Student: The target is the Replication protein A C-terminal domain-containing protein from Campylobacterota.

Target sequence: MKSSLKNKRNNSAAKSTARKPLSKDKQIDLTPKNEVKEMFINWFKKNNNIGQIMTKQDVVQNILTKLNAKQDDALEEAMNELKKDGLFEIKEDGVTLVLTKIC

Starting minibinder: QTTAKKRKIIRLMFKLTRILRRLKLGGAGGAAAEAALEQEIEAEEKKEEKALEEQIEQEEEEQ

Predicted structure:
């Protein structure tokens, strides 16, 4: 079967460096992740107090509804990085964020 | 309209709930435990989404 799409057959047919790289923009672009991280930081900066609460509703209404598709795909990783950096923690209810570091 | 916005917001709420639960558990449970939790969360999300769609459909039938 011959397809002009050439989406995957090009793995080592070329010359000395025959390994054709998959030039797809899957996880190469970190910009959407960083943009999402800044949206969270900017929200917390409005009331930058340790203990400031951001409810699930706050996150959806102020951040999630404004994300484009690339940002939406990066959302979990962006939140994970902020949590690992110590910006926020998740309360015992599992649905509320609490600011844990002044930003 | 308003119904479409409600559906979008609810889907975002479930997506966020799934993310928050995964982040709270982090790597403490290991990869196998995270996969099992993810399956459970996806099942709950589909169940709640189906129930919500039925609720919205019921509201439209009232007219």

Tutor: All structures and binding outcomes here are predictions, with no measurements behind them.

Student: The first trial is I19L/K24M. Binder I19 rests on target L75 and E76, and binder K24 on target I90. Is this bad news for binding?

Tutor: No, the prediction is neutral, so the starting design remains the parent, the design that is mutated next. L19 adds target M79 and M24 adds target E92 and G94. Binder K15 loses its hydrogen bond to the target's D72 backbone, perhaps offsetting those additions.

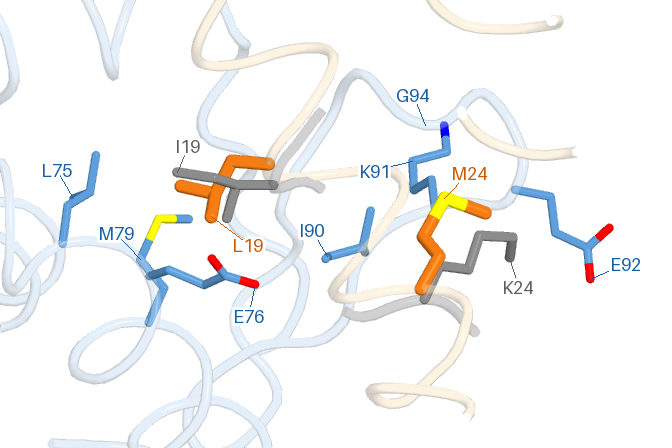
I19L/K24M near target L75, E76, M79, I90, E92 and G94, with old side chains gray, new ones orange and target residues blue. Dashes in these pictures mark polar contacts in a single prediction; the text follows the consensus of the predictions, so the two can differ.

Student: Next is L16E/I19K. Binder L16 meets target K56, V59, L64 and M79, while I19 meets target L75 and E76. Gain, loss, or wash?

Tutor: A large predicted loss, with no reliable pose. Burying charge against this mostly nonpolar patch is probably costly, though neither mutation can be blamed individually.

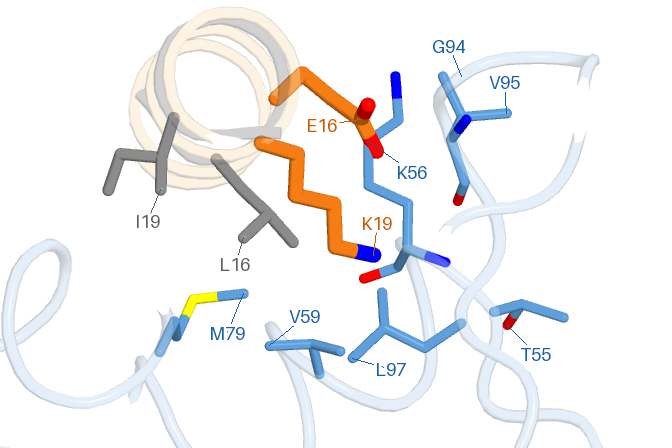
L16E/I19K laid onto the parent's pose, near target K56, V59, M79 and L97.

Student: I19V shortens the side chain touching target L75 and E76. Does it outperform the parent?

Tutor: No, they are predicted to perform alike. Valine keeps only target E76, suggesting that this position's contact with L75 is dispensable.

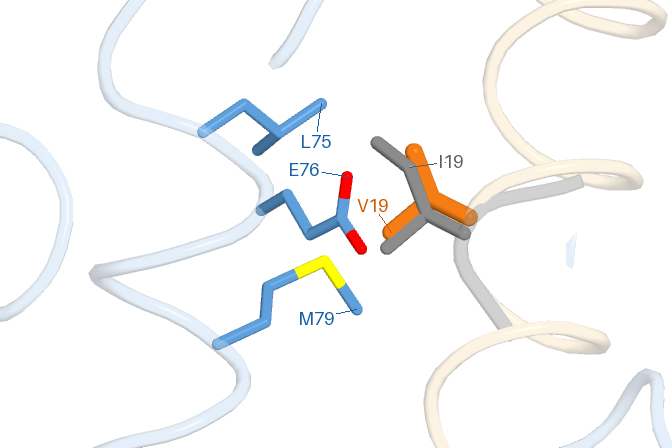
I19V beside target L75, E76 and M79.

Student: Binder R22 forms a salt bridge with target E76. Is R22H worth synthesizing for tighter binding?

Tutor: Probably not; predicted binding looks unchanged. Histidine only grazes E76, so the bridge seems to contribute little.

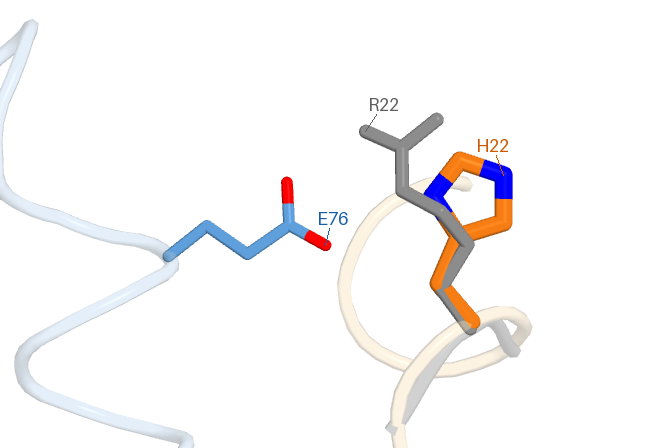
R22H beside target E76.

Student: Binder M13 lies against target K56, Q57 and V60, and L16 against target K56, V59, L64 and M79. Is M13H/L16V likely to reinforce the interaction?

Tutor: No, it is expected to stay as is. Histidine keeps methionine's partners, valine loses target M79, and binder K15 gains target L75. These small shifts may balance.

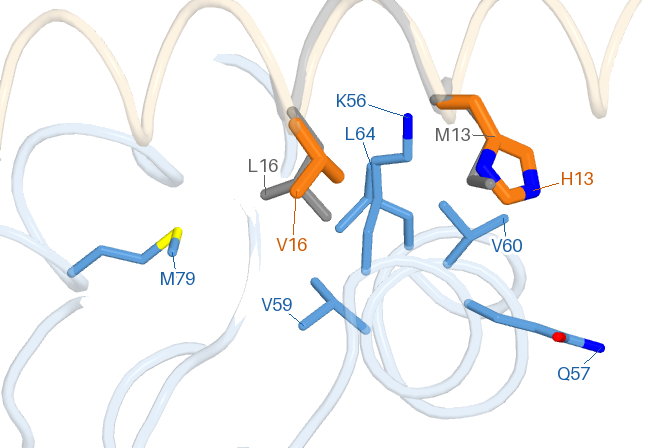
M13H/L16V among target K56, Q57, V59, V60, L64 and M79.

Student: Binder T17 hydrogen-bonds to target K56, and I19 touches target L75 and E76. How would affinity compare with T17Q/I19Y?

Tutor: Predicted affinity is lower than the parent's. No dependable pose emerges, so contacts cannot explain it. Tyrosine may be too bulky, or glutamine may disrupt the hydrogen bond.

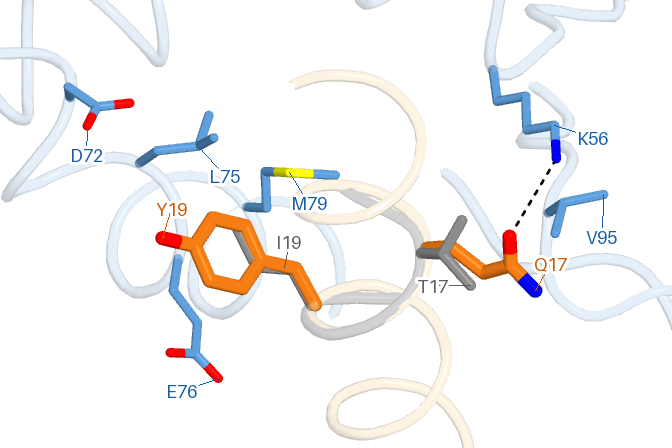
T17Q/I19Y near target K56, D72, L75, E76, M79 and V95.

Student: Binder L16 contacts target K56, V59, L64 and M79, and binder L20 sits on target I90, V95 and L97. Is L16A/L20F bad news?

Tutor: No, the predicted effect is neutral. Alanine keeps only target K56, while phenylalanine leaves I90 and spreads over target K56, V59, M79 and G94 through L97. Binder K15 loses its hydrogen bond to target D72. The two size changes may offset each other.

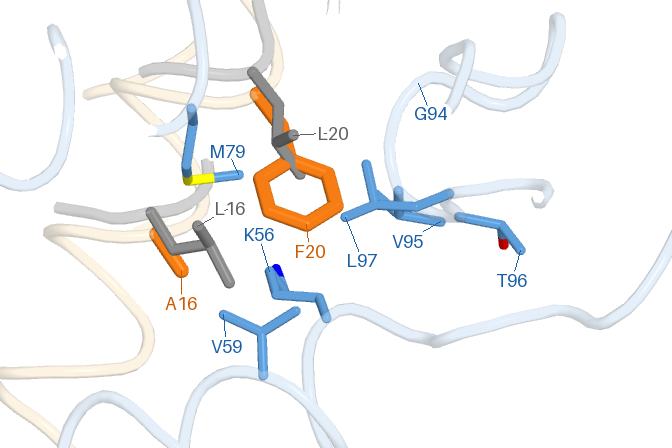
L16A/L20F near target K56, V59, M79, V95 and L97.

Student: Binder K8 only brushes target T65, and T17 has that hydrogen bond to target K56. Quick check on K8Y/T17E: gain, loss, or wash?

Tutor: A predicted gain, and this becomes the parent. E17 forms a salt bridge with target K56 and touches target V95, although binder L16 loses target L64. Y8 still only brushes T65. Pairing a negative charge with the lysine is the likelier cause, but neither mutation is tested alone.

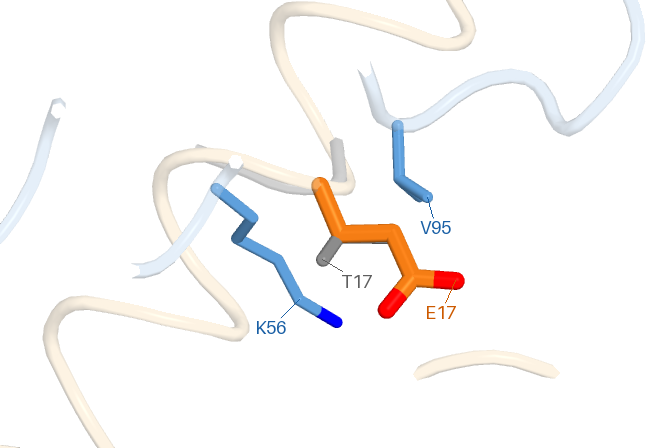
T17E beside target K56 and V95.

Student: Binder L16 now touches target K56, V59 and M79. Does L16A alone outperform the new parent?

Tutor: Yes, by a wide predicted margin, so the parent now carries K8Y/L16A/T17E. Alanine merely skims target K56, V59, V60 and L64, but binder L20 gains target K56 and M79, and binder R21 gains target V95. A smaller side chain may let the helix settle so that its neighbours fit better. The earlier neutral trial with A16 had F20 and lacked K8Y/T17E, so context probably matters.

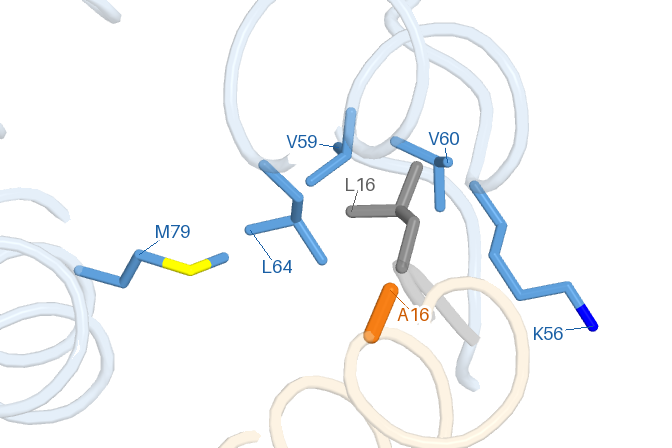
L16A facing target K56, V59, V60, L64 and M79.

Student: Binder E45, on the second helix, has no lasting contact with the target. Is E45T worth synthesizing?

Tutor: No, it is predicted to bind worse. Threonine makes no steady contact either, yet binder R21 loses target V95, and binder K24 loses its packing against target E92 and G94. The effect is presumably indirect, perhaps because threonine is less suited to a helix.

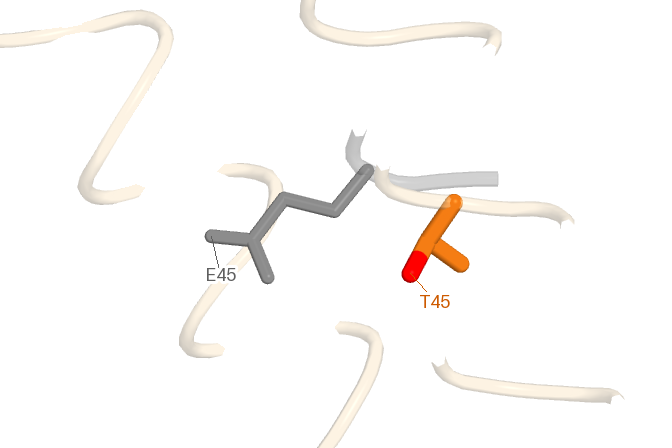
E45T with the parent laid onto the new pose and no target residue close enough to draw.

Student: Binder L52 is also on the second helix, away from the target. Is L52I likely to reinforce the interaction?

Tutor: No, it is expected to undermine it. I52 stays off the interface, while binder A16 gains target K56 and binder K24 loses target G94. That exchange hardly explains the drop; isoleucine's branching near the backbone might disturb the fold.

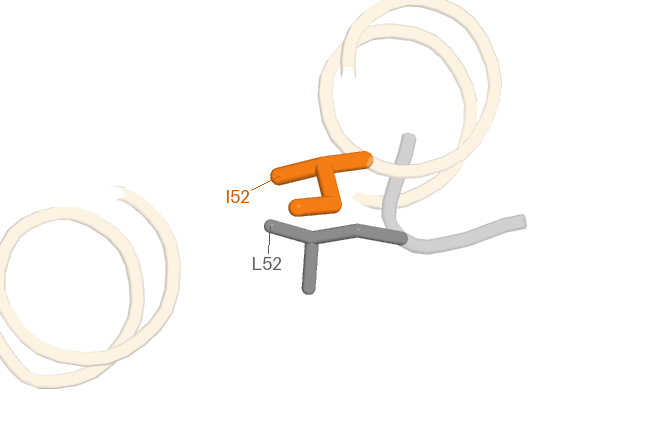
L52I, with no target residue close enough to draw.

Student: Binder T2 has no steady target partner, while L20 now meets target K56, M79, I90, V95 and L97. How would affinity compare with T2L/L20F?

Tutor: Modelled affinity is far lower than the parent's. L2 finds no partner, and F20 trades target I90 for V59, G94 and T96. Binder A16 gains target K56, but binder R21 loses target V95 and binder K24 loses target G94. The ring may displace its neighbours, though T2L could also contribute.

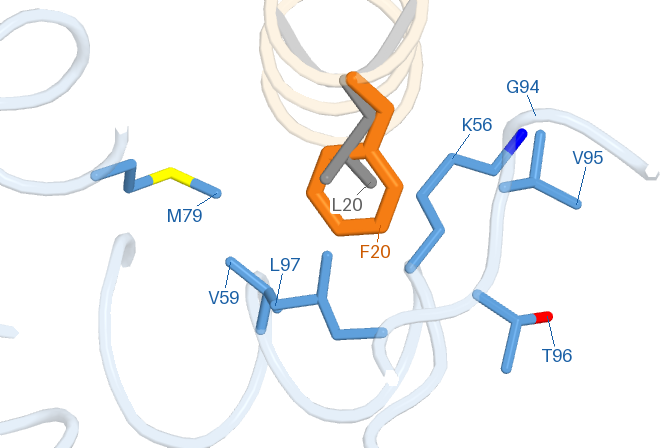
L20F near target K56, V59, M79 and G94 through L97.

Student: E48D shortens a second-helix binder residue that makes no steady target contact. Is that bad news?

Tutor: Yes, predicted binding suffers badly. D48 remains off the interface, but binder R21 loses target V95, and binder K24 loses both packing and a salt bridge with target E92. Aspartate favors helices less than glutamate does, so it may weaken the support behind the binding helix.

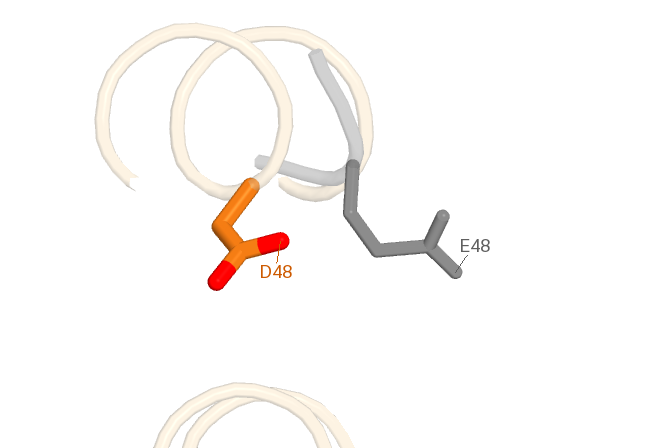
E48D with the parent laid onto the new pose and no target residue near enough to show.

Student: Binder L20 lies on target K56, M79, I90, V95 and L97, and binder R21 on target G94 and V95. L20F/R21K: gain, loss, or wash?

Tutor: A predicted loss. F20 again swaps target I90 for V59, G94 and T96, and K21 keeps only target G94. Binder A16 gains target K56, while binder K24 loses target G94 and the E92 salt bridge. Either mutation could be loosening this end of the interface.

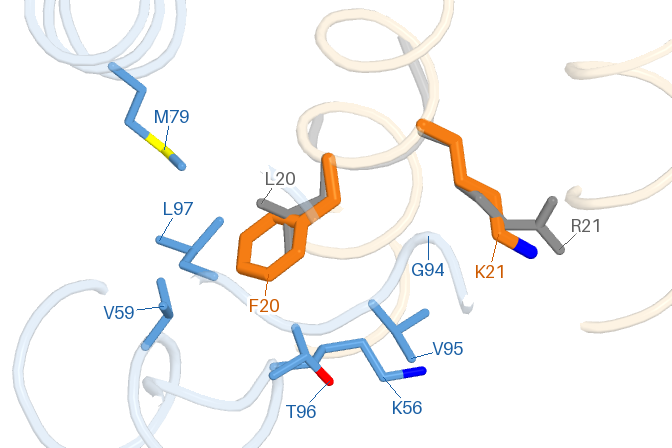
L20F/R21K near target K56, M79, G94, V95 and L97.

Student: L20F/A43K changes that same leucine and binder A43, a second-helix residue with no steady target contact. Does it outperform the parent?

Tutor: No, it is predicted to underperform. F20 makes the same swap, and K43 has no lasting partner. Binder A16 again gains target K56, while binder R21 and K24 lose target V95 and G94, respectively. L20F is never tested alone, but its recurrence suggests that a wider footprint need not mean a better fit.

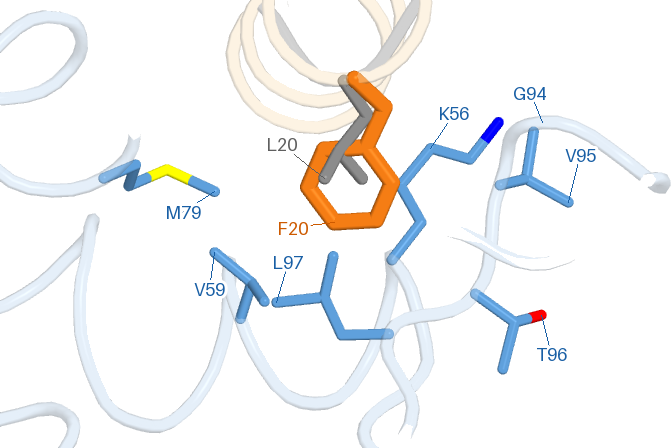
L20F among target K56, V59, M79, V95, T96 and L97.

Student: Binder R21 touches target G94 and V95, while binder E48 stays off the interface. Is R21K/E48D worth synthesizing?

Tutor: No, it is expected to bind far worse. K21 keeps only target G94, D48 has no steady contact, and binder K24 loses packing against target E92 and G94. E48D alone gives a large drop, so it could account for this one.

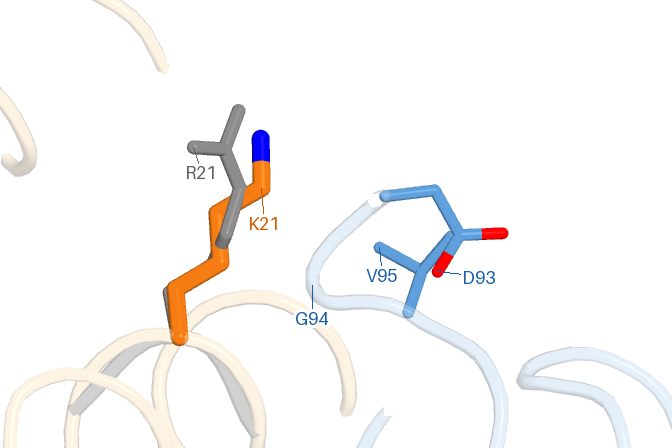
R21K beside target D93, G94 and V95.

Student: Which design comes out best overall?

Tutor: The one carrying K8Y/L16A/T17E, which is predicted to bind far better than the start, with a confidently modelled interface.

Final minibinder: QTTAKKRYIIRLMFKAERILRRLKLGGAGGAAAEAALEQEIEAEEKKEEKALEEQIEQEEEEQ

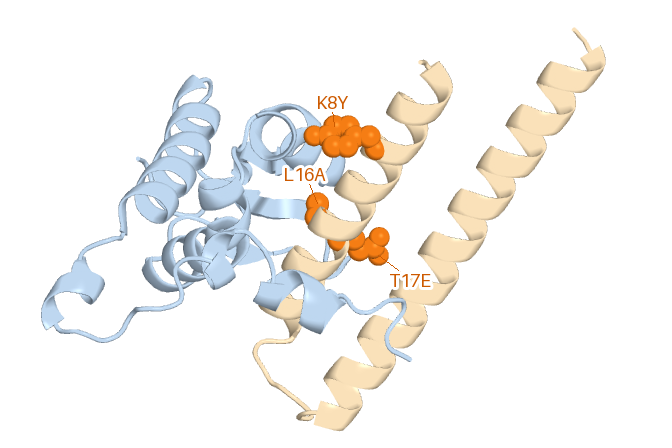
The final complex, with the target pale blue, the binder pale orange and the K8Y/L16A/T17E side chains as orange spheres.

Student: What does this target want from a binder?

Tutor: The predictions favor a nonpolar face on the first helix. Binder L12 and M13 cover the area around target V60, I19 and L23 flank target M79, and L20 reaches target I90, V95 and L97. They favor a small alanine at binder position 16 alongside leucine at 20, and glutamate at 17 to pair with target K56. Binder R21 against target V95 and binder K24 against target E92 and G94 look worth keeping, since their contacts erode in many weaker variants. Binder K15 and R22 bridge to target D72 and E76, though histidine at 22 is tolerated, as is valine at 19.

They disfavor charges at binder positions 16 and 19 together, the T17Q/I19Y pair, and combinations adding L20F to the final design. They also favor leaving binder E45, E48 and L52 alone, because even modest changes to the second helix can lower predicted binding without touching the target.